An isoleucine on a strand of the target offered a binder two things at once: a backbone to pair with and a hydrophobic side chain to lean on. That target was a GINS family DNA replication protein from Nanoarchaeota, possibly just one domain of it, and its partner was an 81-residue minibinder.

Here is the target: MTNNLIEDLFSTLNFEKKQDIIKPKKLPENFFKKISEEIRKLKKQIEKSDPNSEETQKLKDNLNQIKILLREIMLIRLKKIIECIILQNKENIELIEEKDLEDEEKTIYKILNKAISVYIKDIIKNLLEGEYPNEDALLNILSDESIIKRKVKDKKIIIITAESLPKILAPGGKTYGPFHYNDIVILQNSIAEKLTKGKQSVAEEI

And here is the starting binder: MSEEEEVEELVRVIAEFLRRRRRRGGRSIRSRRVRRALRKLARIFPDSGVITIRISGDKVEVTAENPADEAEILAALAKLA

Predicted complex (target, then binder):
């Protein structure tokens, strides 16, 4: 029910606004994902509705309110995550863990936690010791093989064995090619597997 | 190894692979050198999306989703020709 969802969002926002609560509240599983699904449902209802009716305007008002509340909740939680990361590294304590966050927050938490830890351990510490800061330590995060390797690991390197391949339209509107015999192509695993596997494969993995 | 040396090695390895492939009627040749070289290229240009490299004779063509990277990759490869 949309009113129950709006009440839940207000309750969550009011809890997060309490300044004596340093950690983001642990939310029910898939909380943000479920709200996004309700947003999608409301958008579909509005599309099917008479644009001039009072009911349609009510749906639009509810949709806008949900979007505002979700945005506010996520931004307050991000601020708390950053403050917790700083305090964890400053005091060598555990306040939050990745498992306590919503799925949508986990990647930014990992990136920020690593960057802030390196900043404290290498830049701040060196300055306090009267040494030159090692700014390359932060740049090394950007080239961290676990992060960059995952992006590269999701790609394959193939050689086109067919004489030619026309432009391929993939789901989502992304296009690949056209390709010619002996083209060397670096592309996503999912597309590479379609091209290299099957009865009449048109490419080989190198 | 400098970036220039890595690119030079990449072009040489790819050209040799394509020559061997042509001689053997198109069936695959073990290509760990080519794979290593191409992964280094992908690491230098991580945001380029799909990269296509075409070598025919002395000519090298590069296509990338980011046009700025396309020109940069081609310029790096052209220094070795």
């Amino acid at each position: 029910m949309t009113n129950n969802l709006i009440e839940d969002l207000f309750s969550t926002l009011n809890f997060e606004k309490k300044q004596d609560i340093i950690k983001p509240k642990k939310l029910p599983e898939n909380f943000f994902k479920k709200i996004s699904e309700e947003i999608r449902k409301l958008k579909k209802q509005i599309e099917k509705s008479d644009p001039n009716s009072e009911e349609t305007q009510k749906l639009k008002d509810n949709l806008n309110q949900i979007k505002i509340l979700l945005r506010e909740i996520m931004l307050i939680r991000l601020k708390k995550i950053i403050e917790c990361i700083i305090l964890q590294n400053k005091e060598n304590i555990e306040l939050i863990e990745e498992k306590d966050l919503e799925d949508e927050e986990k990647t930014i938490y990992k990136i920020l936690n690593k960057a802030i830890s390196v900043y404290i351990k290498d830049i701040i510490k060196n300055l306090l010791e009267g040494e030159y800061p090692n700014e390359d330590a932060l740049l090394n995060i950007l080239s961290d093989e676990s992060i960059i390797k995952r992006k590269v690991k999701d790609k394959k390197i193939i050689i086109i064995t067919a004489e030619s391949l026309p432009k391929i339209l993939a789901p989502g509107g992304k296009t690949y090619g056209p390709f010619h015999y002996n083209d060397i192509v670096i592309l996503q695993n999912s597309i590479a597997e379609k091209l290299t596997k099957g009865k009449q494969s048109v490419a080989e993995e190198i | 190894m400098s970036e220039e040396e890595e690119v030079e090695e990449l072009v040489r390895v790819i050209a040799e692979f394509l020559r061997r492939r042509r001689r053997r009627g198109g069936r695959s040749i073990r290509s760990r050198r080519v794979r290593r070289a191409l992964r280094k290229l992908a690491r230098i240009f991580p945001d380029s999306g799909v990269i296509t490299i075409r070598i025919s004779g002395d000519k090298v063509e590069v296509t990338a989703e980011n046009p700025a990277d396309e020109a940069e990759i081609l310029a790096a490869l052209a220094k070795l020709a």

Every structure you will meet was modelled, and every verdict on binding is a prediction drawn from the modelled interface, with nothing measured.

Our isoleucine was the target's I184. The binder's first strand paired with it through I53, and with the target's I186 through I51, while two binder helices lay alongside. Each mutant was built on the best design so far, which I will call the template.

We begin with I14Y, F17L and R27Y, which together left predicted affinity about the same. In the binder's first helix, I14 and F17 had only grazed the target's I184 and I159, and the loop residue R27 had grazed its E204. None of the replacements made a steady contact, so little seemed to be at stake. The template stayed.

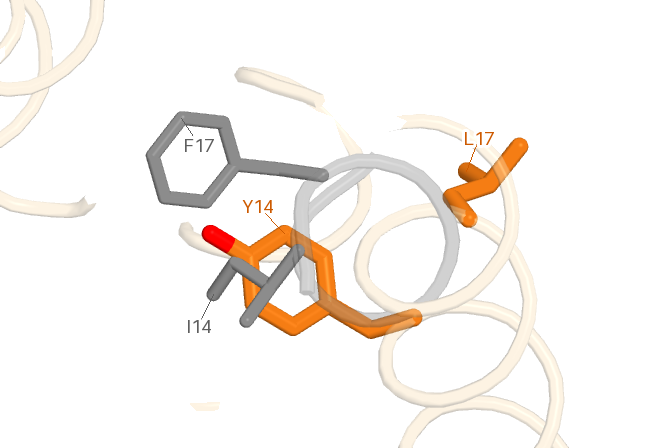
I14Y and F17L, with the old binder overlaid on the new pose, old side chains gray, new ones orange, and no target residue (blue in these close-ups) near enough to draw. Here and below, any dashes link polar atoms that lie close in one sampled model; some don't hold up in repeat predictions, and the text doesn't count them.

With V50F, in the loop leading into the binder's first strand, predicted affinity was essentially unchanged. Valine had rested against the target's Y176 and L187, and phenylalanine did the same. The larger ring apparently fitted without finding new partners, and it was not kept.

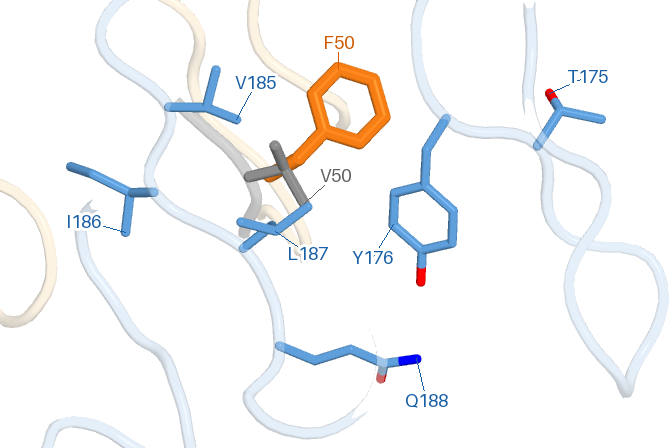
V50F beside the target's Y176, V185 and L187.

The pair A42G and E65L decreased predicted affinity. In the binder's second helix, A42 had touched the target's I186, while the loop residue E65 had formed a salt bridge to its K174. Glycine gives up a methyl group and leucine a charge, so either could have hurt, but the mutant could not be placed reliably and was dropped.

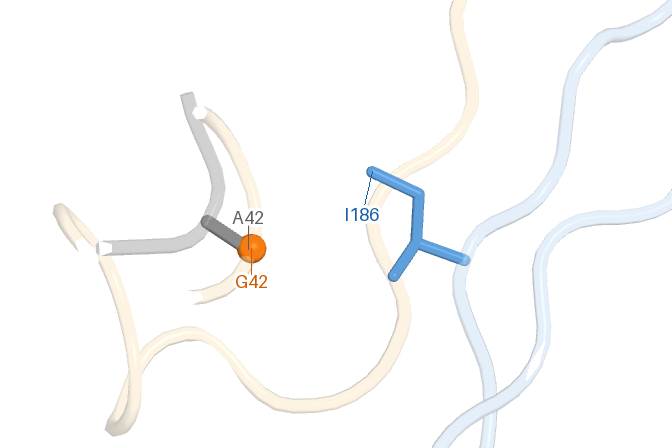
A42G next to the target's I186.

Predicted affinity fell when L38F, G49R and I53T were combined. L38, in the second helix, had leaned on the target's I157 and I184. The backbone of G49, in the loop, had hydrogen-bonded to its K155, and I53 had paired with I184. With no trustworthy pose, crowding by the ring or arginine was only a guess, and the template stood.

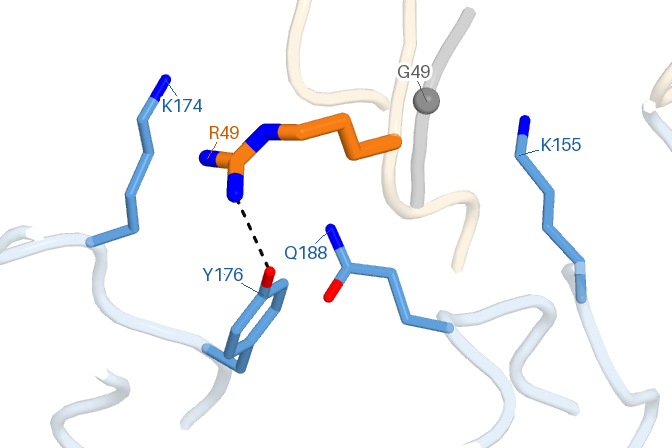
G49R among the target's K155, K174, Y176 and Q188.

Now take L38G alone, which increased predicted affinity. Where leucine had packed against the target's I157 and I184, glycine only brushed I157 and I186. But the binder's F17 now settled onto the target's I184 and I206, and its R35 onto I157. Glycine usually costs a helix some stability, yet here removing bulk plausibly let the neighbours come closer. This became the template.

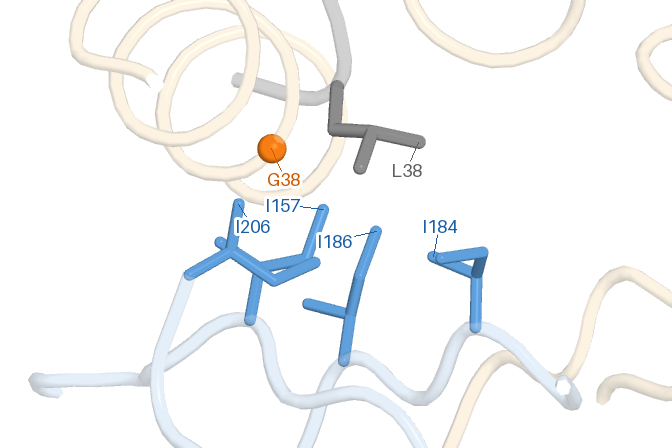
L38G facing the target's I157, I184, I186 and I206.

R30V with V34Q brought a large decrease in predicted affinity. The binder's loop residue R30 had skimmed the target's E205 and I206, and V34, in the second helix, had packed on I206. A polar amide is a poor substitute for valine against isoleucine, but the pose was uncertain and neither mutation was isolated. Both were discarded.

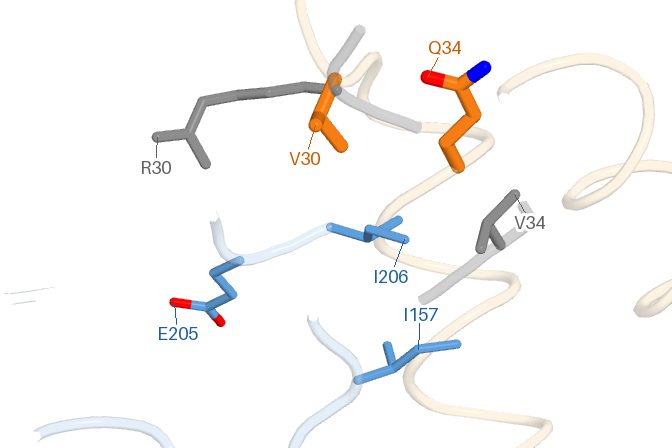
R30V and V34Q near the target's I157, E205 and I206.

The single mutation D47F lowered predicted affinity sharply. In this template, the aspartate in the binder's loop made only glancing contact with the target's K151. The mutant had no dependable pose, and so faint a contact did not explain so large a loss. The template was retained.

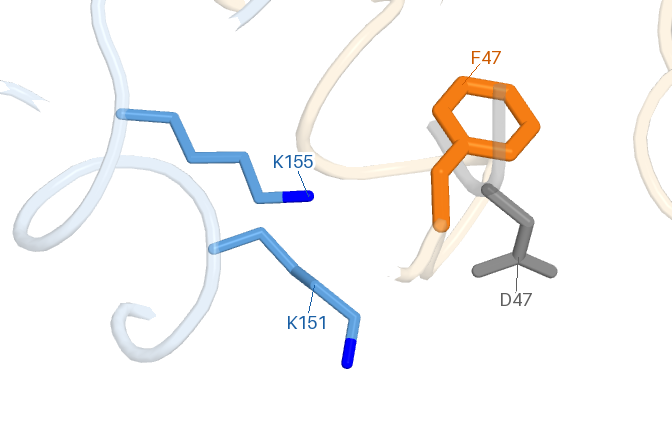
D47F near the target's K151 and K155.

For R43W with T52L, predicted affinity decreased. R43, in the binder's second helix, had lain against the target's V152, whereas tryptophan met S36, far away in the target's sequence, and the binder's E3 formed salt bridges to the target's R40 and K44. On the binder's strand, leucine kept threonine's contact with the target's D183 and added F179. The new contacts evidently did not make up for what was disturbed, and the pair was set aside.

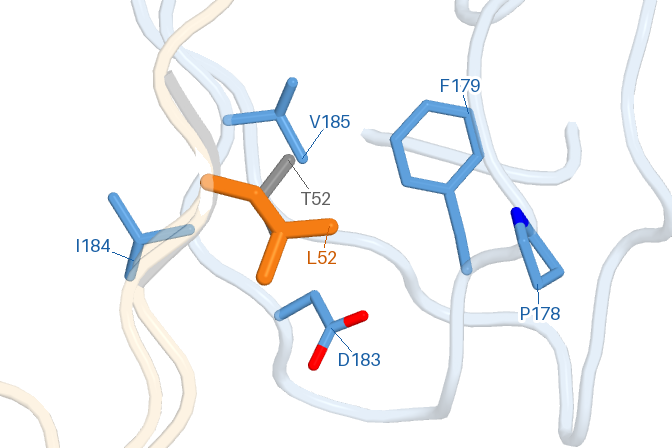
T52L beside the target's F179, D183 and V185, with the old binder overlaid on the new pose.

S28N, P46L and I51Y together sent predicted affinity steeply down. In the binder's loops, S28 had hydrogen-bonded to the target's E204, and P46 had lightly touched its K151 and K155. I51 had both paired with and packed on the target's I186. Tyrosine may have been too bulky there, though no reliable pose could confirm that. None was carried forward.

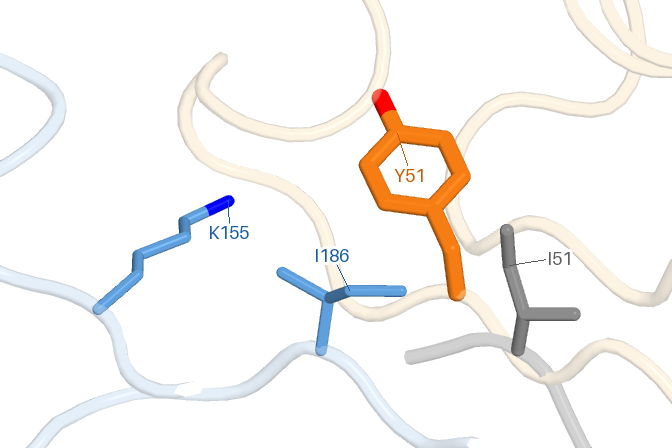
I51Y beside the target's K155 and I186.

E6L made no real difference to predicted affinity. This position in the binder's first helix had no lasting contact with the target as either glutamate or leucine, so the added hydrophobic surface presumably had nothing to cover. The template stayed.

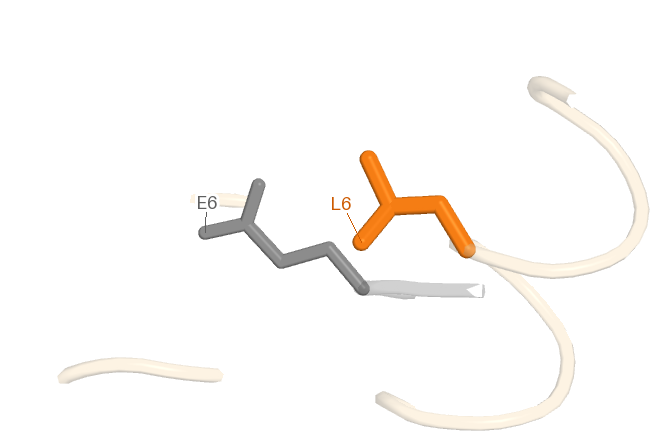
E6L, with no target residue close enough to draw.

A decrease in predicted affinity followed V50I, T52L and I53M, in and just before the binder's first strand. Isoleucine at 50 added the target's F179 and V185 to Y176 and L187. Leucine at 52 still touched the target's D183, and methionine at 53 kept the backbone pairing with I184. However, the binder's F17 lost the target's I206. A fuller strand face may have unsettled the neighbouring helix, and the mutant was dropped.

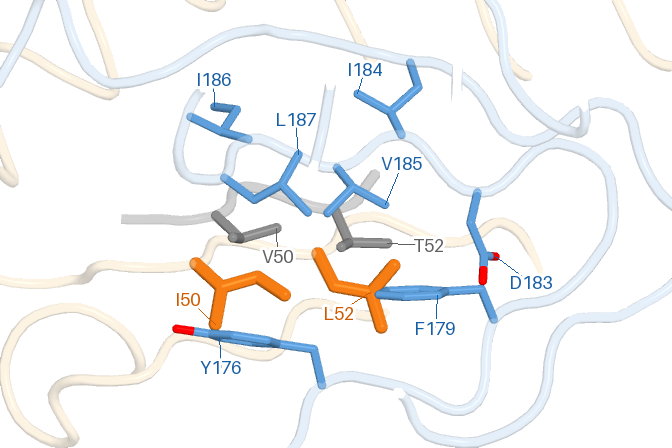
V50I and T52L against the target's Y176, F179, D183, V185 and L187.

Predicted affinity held roughly level with R30P. Proline in this binder loop packed on the target's I206, which arginine had only skimmed. Meanwhile the binder's F17 and V34 lost I206, and its R35 lost I157. It looked like an even trade, and the template did not change.

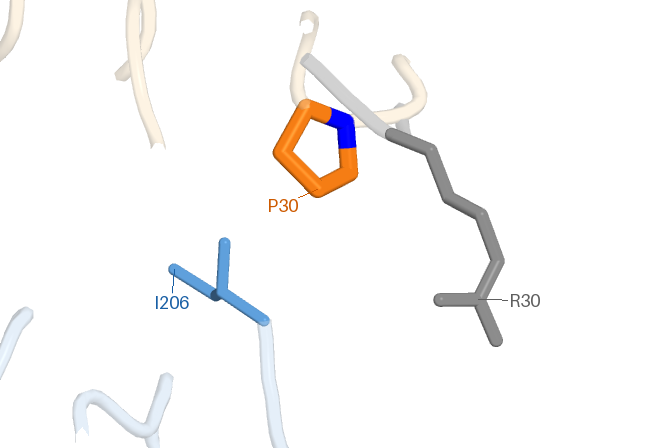
R30P at the target's I206, with the old binder overlaid on the new pose.

Next came G49N, E65D and N66R, all in binder loops, and predicted affinity increased. Asparagine at 49 packed on the target's K174 and used its amide to hydrogen-bond to Q188. The backbone bond to the target's K155 passed from G49 to the binder's S48, and V50 gained the target's F179. The shorter aspartate at 65 gave up the salt bridge to K174, while position 66 had no steady contact before or after. Asparagine was the likeliest contributor, although it was never tested alone. All three entered the template.

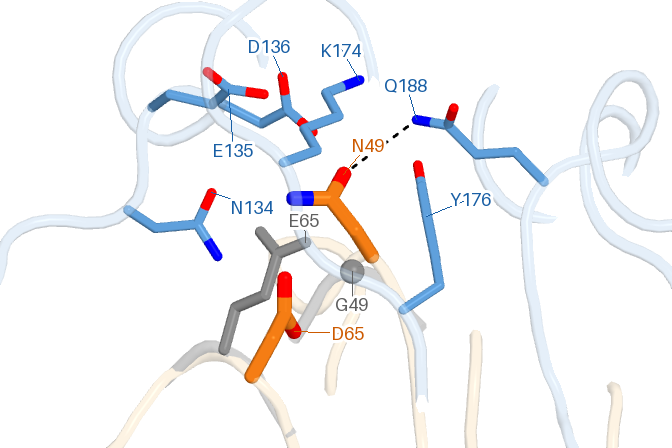
G49N and E65D near the target's K174, Y176 and Q188, with the old binder overlaid on the new pose.

Combining R35Q with D47F raised predicted affinity. In the binder's second helix, glutamine brushed the target's I157 and I206 just as arginine had. In the loop, D47 had by now formed a salt bridge to the target's K151, and phenylalanine exchanged it for packing on L139, I147 and K151, good company for an aromatic ring. Recall that D47F alone had sharply lowered predicted affinity on an earlier template. Perhaps the altered loop or R35Q now let the ring settle, but the two explanations could not be separated. This pair joined the template.

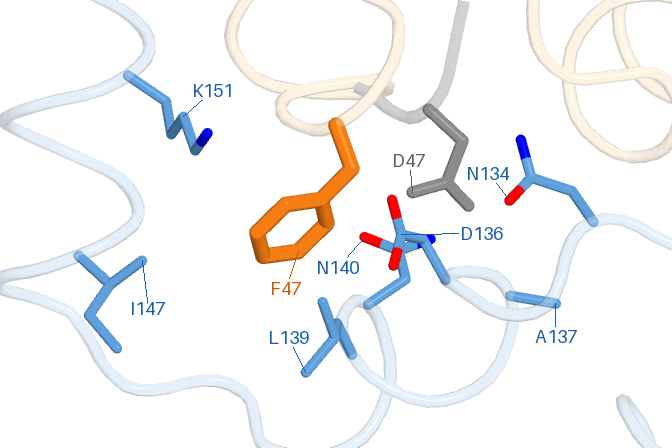
D47F among the target's L139, I147 and K151.

With I14R, R43M and T52A, predicted affinity dropped a long way. The binder's I14 had come to pack on the target's I184, and arginine lost that contact. R43 had formed a salt bridge to the target's E145 while lying along I148 and V152, and methionine kept only V152. Alanine at 52 touched the target's F179 instead of D183. The pose shifted, with the binder's F17 leaving I184 and I206 and its L18 leaving N182. Putting a charge by a hydrophobic patch and removing one from a salt bridge were both plausible causes. The template stayed.

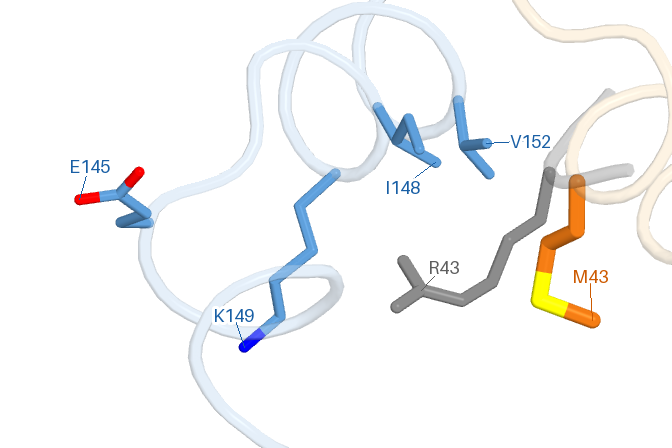
R43M near the target's E145, I148 and V152.

So the best design overall carried R35Q, L38G, D47F, G49N, E65D and N66R. Its modelled interface was confident, and its predicted affinity was far above that of the start.

Here is its sequence: MSEEEEVEELVRVIAEFLRRRRRRGGRSIRSRRVQRAGRKLARIFPFSNVITIRISGDKVEVTADRPADEAEILAALAKLA

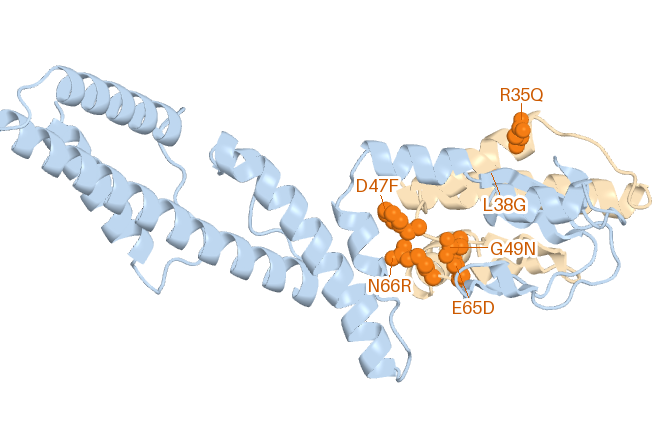
The final complex, with the target pale blue, the binder pale orange and the side chains that differ from the start as orange spheres.

What, then, did this target want? The predictions favored a binder strand paired with the target's I184 and I186 through I53 and I51, with T52 and R54 meeting its D183 and V50 covering its Y176, F179 and L187. They favored hydrophobic binder residues at 14, 17, 18 and 34 around the target's I184 and I206, with glycine at 38 apparently making room for them. Arginine at binder position 43 suited the target's E145, I148 and V152, offering a charged tip and a nonpolar stem. In the binder's loop, they favored a backbone hydrogen bond to the target's K155 and phenylalanine at 47 against its L139 and I147, though that ring succeeded only alongside N49, Q35 and the changes at 65 and 66.

The predictions argued against bulk at binder position 38 and, less firmly because the mutations came in groups, against polar residues at 14 and 34, replacing R43 or T52, and enlarging I51. Above all, they favored judging each side chain together with its neighbours.